The target is a DUF1811 family protein from Bacillaceae.

Target sequence: MAHPYKTYSHQQLQEEVEILKEKLKQAQLEDRTNHILVYTRKIELVQSFMLNPDDFQPGDIFEIIQEPDYLFEIIEISGVTAWGYKIYKGDGKKDHEQRGKLLAQLRQTTECI

Starting minibinder sequence: MSREEEILELARERAEDKERDDRGGVKIVYALIDKYAGESSGEERERLLELKFEVDDMFEKANEQ

Backbone model:
Amino acid sequence: MAHPYKTYSHQQLQEEVEILKEKLKQAQLEDRTNHILVYTRKIELVQSFMLNPDDFQPGDIFEIIQEPDYLFEIIEISGVTAWGYKIYKGDGKKDHEQRGKLLAQLRQTTECI
Amino acid sequence: MSREEEILELARERAEDKERDDRGGVKIVYALIDKYAGESSGEERERLLELKFEVDDMFEKANEQ
Repeated sequence: MAHPYKTYSHQQLQEEVEILKEKLKQAQLEDRTNHILVYTRKIELVQSFMLNPDDFQPGDIFEIIQEPDYLFEIIEISGVTAWGYKIYKGDGKKDHEQRGKLLAQLRQTTECI
Repeated sequence: MSREEEILELARERAEDKERDDRGGVKIVYALIDKYAGESSGEERERLLELKFEVDDMFEKANEQ
């Protein structure tokens, strides 16, 4: 993805998150569904640039923050997007469609490794 | 029509319908981008994902007074 956040310092990224959170709050008060979705995604995108990419490796399995019933197996990382497959926790079945998740959408699994 | 043109046409149509701001039309556009990017790789995948910025701008501008 070509976007300006790639060149931001950590302080600039944090300031942007604060700006976006205020915009999200205003969108929520006005019940503007599209703006809520846009600002939620932008916050996740900015937060992904603040993460250490070395913490995300092909073959790793993460939880998806907003989809607690699923795990995510990383196959490839491109920029701040992890590409991989969702795994349903209920039966361990791997979805056959590859999905892209922003790094900030992923959370370390609980200690069951 | 190309996948890029299809995505942008859908985004424009959904962003211009101000009466439907509360229906989450941008979610449908993101889903289409994610689907096509998941079926692609390399340079095409990155180009498709970059469309999300154009989509964001369309929806943000469409609802400004």

All structures here are computed rather than measured, so every effect on binding should be read as a prediction.

## Mutant 1: V26E+F53N

In the starting design, our first template, binder Val26 in helix 2 rests against target Asn34, Leu37 and Val38. Binder Phe53 in helix 3 lies against target Ala2, His3 and Leu45.

The mutant ranks worse, and the template stays. The pose shifts: Glu26 holds only target Asn34, and Asn53 just grazes target Arg41 and Leu45. Lost hydrophobic packing is a likely cause, though neither mutation can be blamed separately.

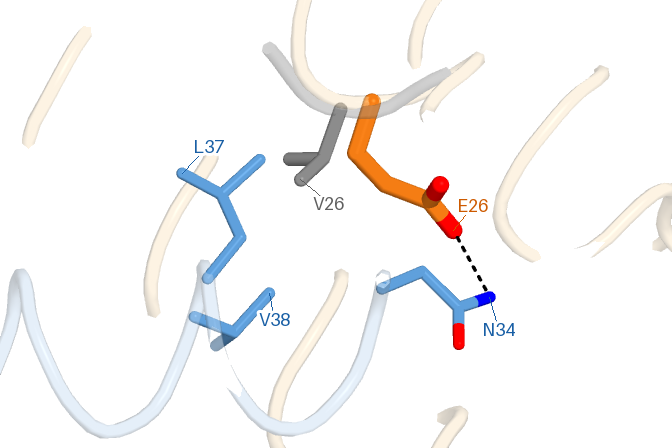
V26E beside target Asn34, Leu37 and Val38, with the old side chain gray, the new one orange and target residues blue. These views use one predicted model apiece and draw its polar contacts as dashes; the text goes by what most predictions agree on, which may be fewer bonds.

## Mutant 2: R45S+F53T

Binder Arg45 in helix 3 leans on target Trp83 and hydrogen-bonds to target Gln98. Phe53 again starts against target Ala2, His3 and Leu45.

The pair is predicted to be neutral and is not kept. Ser45 still touches Trp83, and Thr53 hydrogen-bonds to target Arg41. New salt bridges, from binder Asp57 and Glu60 to target Lys42 and Lys23 respectively, may offset what the smaller side chains give up.

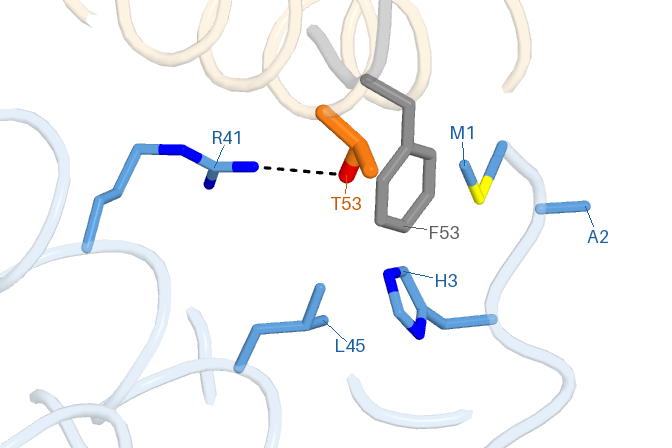
F53T with target Met1, Ala2, His3, Arg41 and Leu45.

## Mutant 3: D21E+K52I

Asp21, in a binder loop, hydrogen-bonds to target Asn34. Binder Lys52 in helix 3 lies against target Arg41, placing positive charges side by side.

This mutant is a better predicted binder and becomes the template. Glu21 only brushes target Thr33 and Asn34, while Ile52 keeps the contact with Arg41 without the charge. Elsewhere, binder Asp34 gains a hydrogen bond to the backbone of target Gly100, and binder Tyr30 loses its bond to Arg41. Relief of repulsion is a plausible explanation, but K52I is not tested alone.

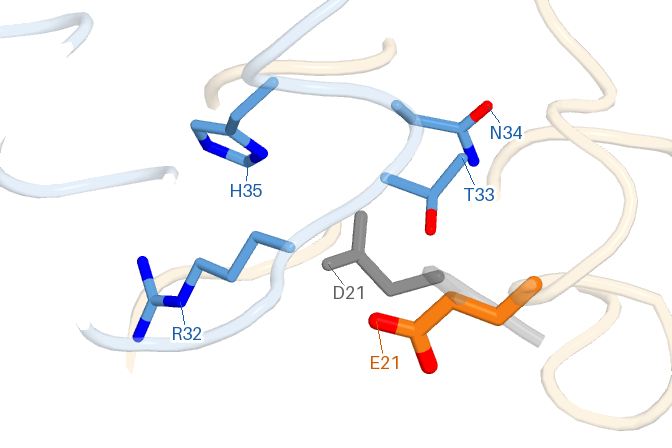
D21E with target Arg32, Thr33, Asn34 and His35.

## Mutant 4: K27L

Binder Lys27 in helix 2 makes only glancing contact with target Leu37.

The ranking is essentially unchanged, so Lys27 stays. Leu27 does settle against Leu37, a reasonable hydrophobic pairing, but an added contact need not bring a predicted gain.

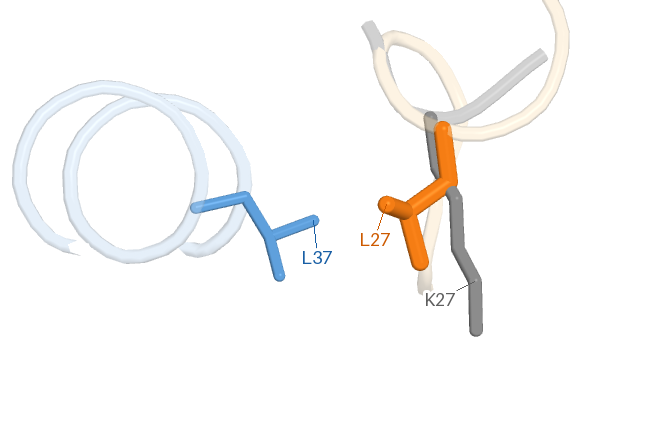
K27L beside target Leu37.

## Mutant 5: R45W

In the current template, binder Arg45 forms a salt bridge with target Glu76, in addition to its contacts with target Trp83 and Gln98.

The mutation is predicted to be strongly deleterious and is discarded. The binder can no longer be placed reliably, so there are no new contacts to read. Since serine is tolerated here in mutant 2, the bulk of the rigid indole may matter more than the lost charge.

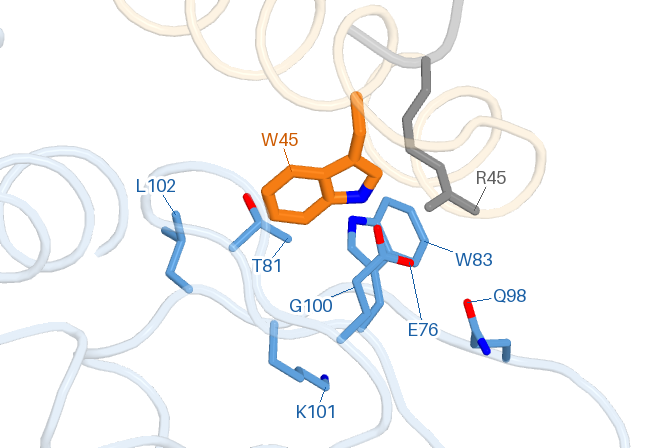
R45W among target residues including Glu76, Trp83 and Gln98.

## Mutant 6: A37L+F53Q

Binder Ala37 in helix 2 sits against target Trp83, and binder Phe53 rests on target Leu45.

The modelled interaction gets much weaker, and the template is retained. Leu37 and Gln53 keep the same partners, but binder Asp34 loses its bond to target Gly100, and binder Glu60 leaves target Val38. The extra salt bridges of mutant 2 reappear without rescuing the design. Leucine may be too large beside Trp83, although glutamine could share the blame.

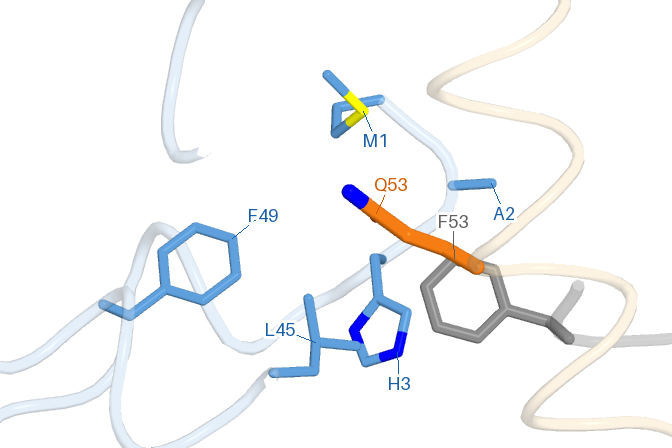
F53Q with target Met1, Ala2, His3, Leu45 and Phe49.

## Mutant 7: D22L+E46R

Asp22, in the binder loop, hardly reaches target Thr33. Binder Glu46 in helix 3 hydrogen-bonds to target Ser78.

This pair ranks far lower and is dropped. No trustworthy pose emerges. Arginine reverses the charge at position 46 and replaces a hydrogen-bond acceptor with a donor, which may not suit that site, but removing a loop aspartate could also disturb the binder's own shape.

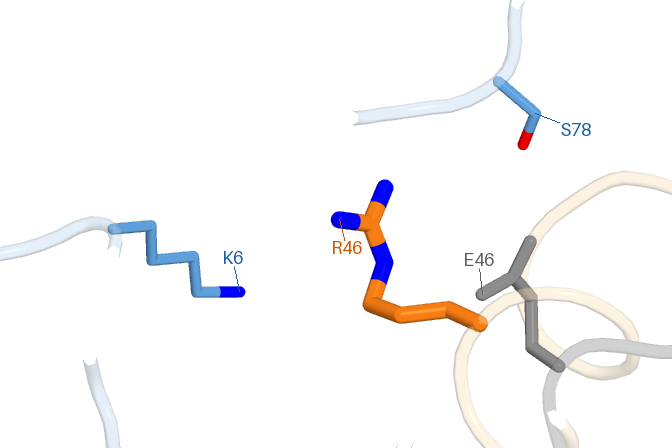
E46R with target Lys6 and Ser78.

## Mutant 8: Y30K

Binder Tyr30 in helix 2 lies against target Arg41.

Lysine makes a poorer predicted binder, so tyrosine stays. Lys30 still reaches Arg41 but brings a like charge close to it. Binder Val26, Asp34 and Asp56 also lose contacts with target Val38, Gly100 and Lys42, respectively. Aromatic rings pair well with arginine, whereas lysine probably repels it and loosens the surrounding interface.

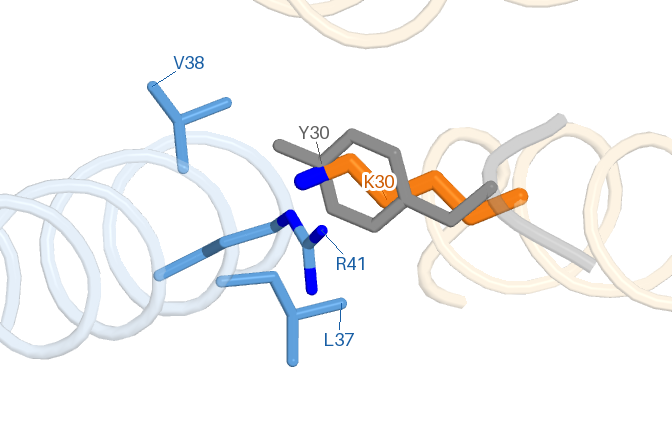
Y30K with target Leu37, Val38 and Arg41.

## Mutant 9: G25V

Binder Gly25 in helix 2 hydrogen-bonds through its backbone to target Asn34.

The mutant ranks far worse and is set aside. Val25 keeps that bond, so the contacts do not explain the result. One possibility is that a branched side chain strains a local conformation that glycine adopts easily.

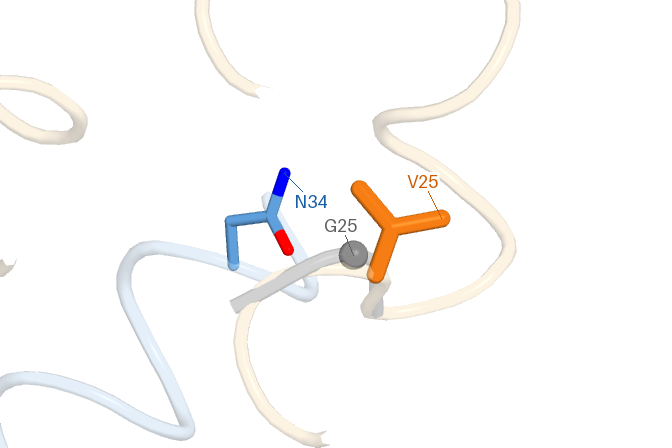
G25V beside target Asn34.

## Mutant 10: D34N

Binder Asp34 in helix 2 hydrogen-bonds to the backbone of target Gly100.

The mutation is predicted to be beneficial and joins D21E+K52I in the template. The new binder Asn34 also bonds to the Gly100 backbone, so the contacts alone show no reason for the gain. An amide can both donate and accept hydrogen bonds and costs less to remove from water than a carboxylate, which may suit this site.

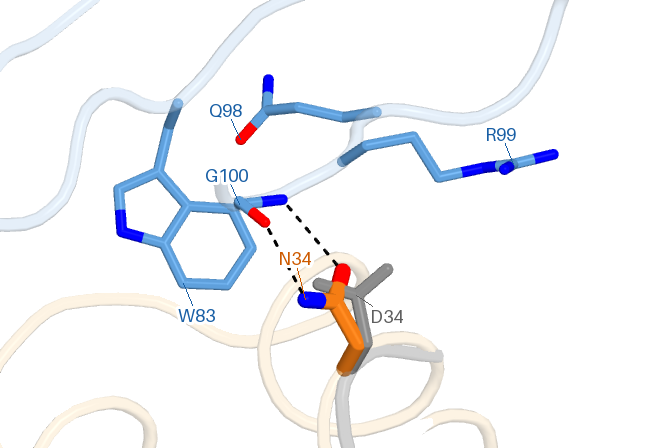
D34N with target Trp83, Gln98, Arg99 and Gly100.

## Mutant 11: E50A

Binder Glu50 in helix 3 has no lasting contact with the target.

The modelled interaction is about as strong as before, and Glu50 is retained. Ala50 finds no stable partner either, suggesting that this position contributes little to the interface.

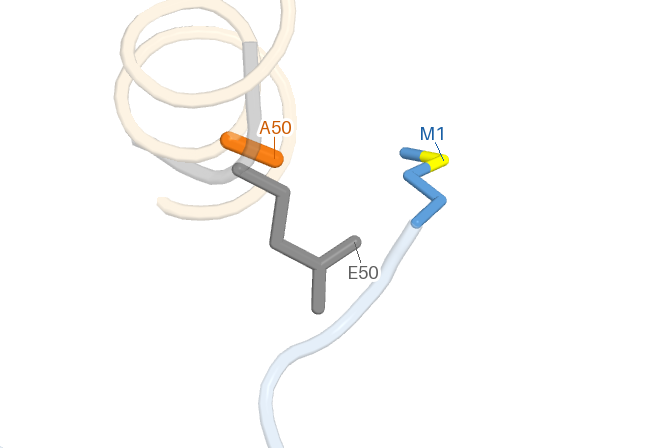
E50A with target Met1.

## Mutant 12: N34S+E46D

Binder Asn34 bonds to the backbone of target Gly100, and binder Glu46 to target Ser78. Both mutations shorten a polar side chain.

The mutant ranks lower and is not carried forward. Ser34 merely skims target Arg99 and Gly100, and Asp46 has no consistent partner. The shorter side chains probably cannot span the distance needed for hydrogen bonding, though their separate costs are unknown.

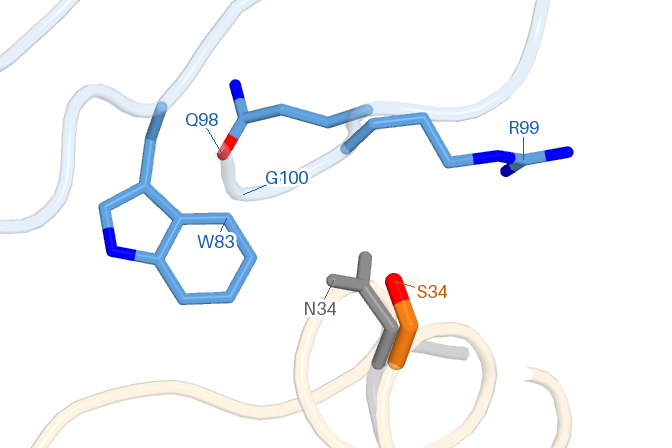
N34S with target Trp83, Gln98, Arg99 and Gly100.

## Mutant 13: A37M+F53Q

Binder Ala37 touches target Trp83, while binder Phe53 now contacts target His3 and Leu45.

The result is a much poorer predicted binder, and the template stands. Met37 stays on Trp83 and Gln53 on Leu45, but binder Asn34 loses its bond to target Gly100, and binder Arg45 its salt bridge to target Glu76. As in mutant 6, extra bulk at position 37 may pry this region apart. Both mutants also carry F53Q, however, so neither isolates that effect.

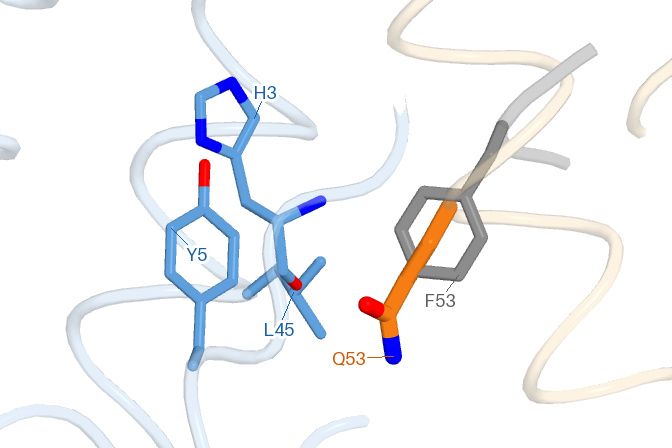
F53Q with target His3, Tyr5 and Leu45.

## Mutant 14: N34E+I52R

Binder Asn34 bonds to target Gly100, and binder Ile52 rests on target Arg41. Each mutation introduces a charge.

Together they are predicted to be highly deleterious, and neither is kept. Glu34 lies against target Trp83 instead of bonding to Gly100, and Arg52 trades packing for a like charge near Arg41. Both the lost hydrogen bond and renewed repulsion plausibly contribute.

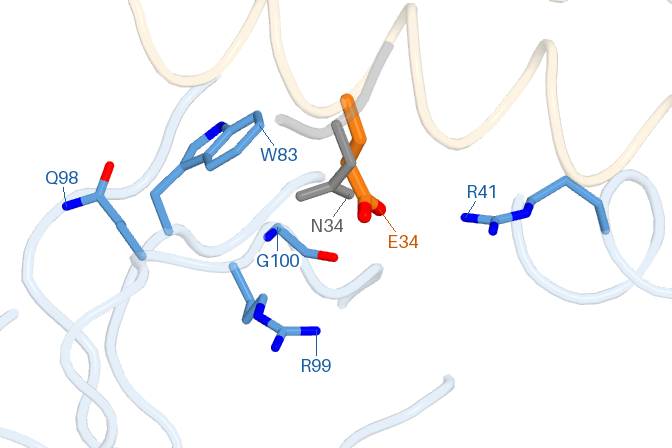
N34E with target Arg41, Trp83, Gln98, Arg99 and Gly100.

## Mutant 15: D56V

Binder Asp56 in helix 3 forms a salt bridge with target Arg41 and fits against target Val38 and Lys42.

With valine, the modelled interaction gets weaker, so Asp56 remains. The binder adopts a different pose in which Val56 makes no persistent target contact. This suggests that the carboxylate helps position the binder on a positively charged stretch of target helix.

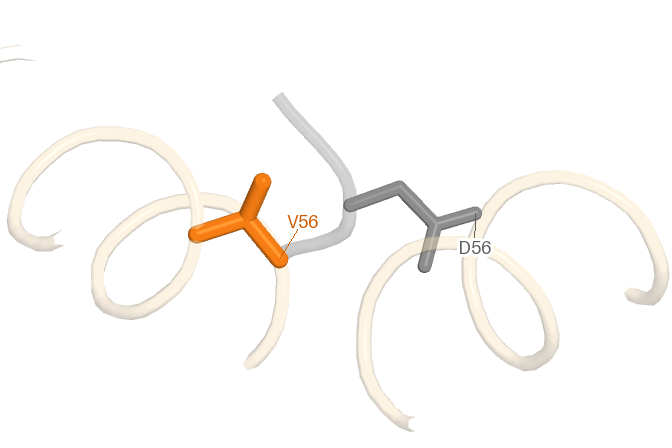
D56V with the old binder laid onto the new pose, where no target residue is close enough to be drawn.

## Mutant 16: R45K+F53L

Binder Arg45 engages target Glu76, Trp83 and Gln98, and binder Phe53 touches target His3 and Leu45. The mutations preserve positive charge and hydrophobicity, respectively.

The mutant ranks worse, leaving the template unchanged. Lys45 keeps only Trp83, Leu53 contacts target Ala2 instead of His3 and Leu45, and binder Asn34 gains contact with Trp83. Mutant 2 tolerates changes at both positions, so neither original residue seems indispensable. The difference may be that no new salt bridges compensate here.

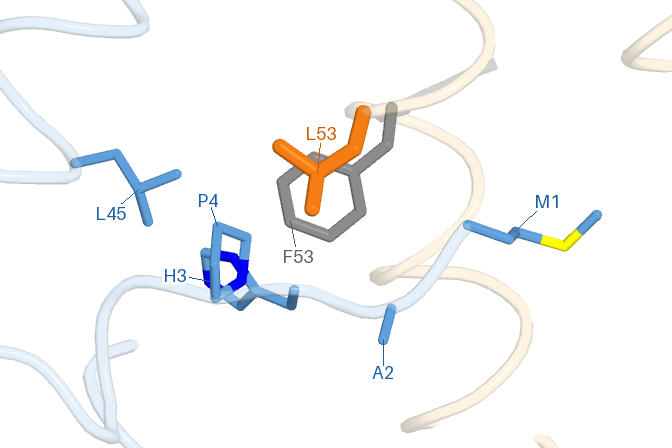
F53L with target Met1, Ala2, His3, Pro4 and Leu45.

## What this target wants from a binder

The best design overall carries D21E+D34N+K52I. It ranks higher than the starting design, and its interface is predicted with confidence.

Final sequence: MSREEEILELARERAEDKEREDRGGVKIVYALINKYAGESSGEERERLLELIFEVDDMFEKANEQ

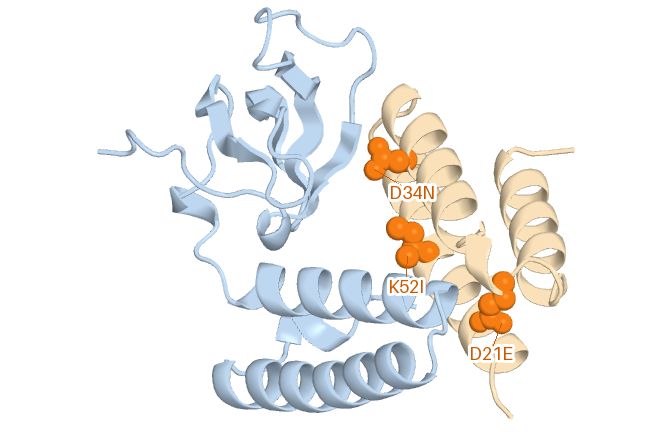
The whole final complex, with the target pale blue, the binder pale orange and the side chains changed by D21E+D34N+K52I as orange spheres.

The predictions favor a binder whose helices 2 and 3 cover two regions of the target. Along the target helix, binder Gly25 and Val26 make backbone hydrogen bonds to target Asn34, with the hydrophobic Val26 also covering target Leu37 and Val38. Around target Arg41, the preferred binder residues are an aromatic at 30, an uncharged hydrophobe at 52 and aspartate at 56. Binder Phe53 covers target His3 and Leu45, though its individual worth is unresolved. Binder Phe59, Glu60 and Asn63 extend the interface but are untested.

At the target's strands, the predictions favor a neutral amide at binder position 34 to reach the Gly100 backbone. They probably also favor a small residue at 37, which shares target Trp83 with binder Leu49, and a glutamate at 46 to reach target Ser78. Binder Arg45 suits the site formed by target Glu76, Trp83 and Gln98.

The models argue against positive charge next to target Arg41, valine at binder position 25 or 56, and tryptophan at 45. Less certainly, since the evidence comes from paired mutations, they also disfavor a negative charge at 26, added bulk at 37 and shorter side chains at 34 and 46.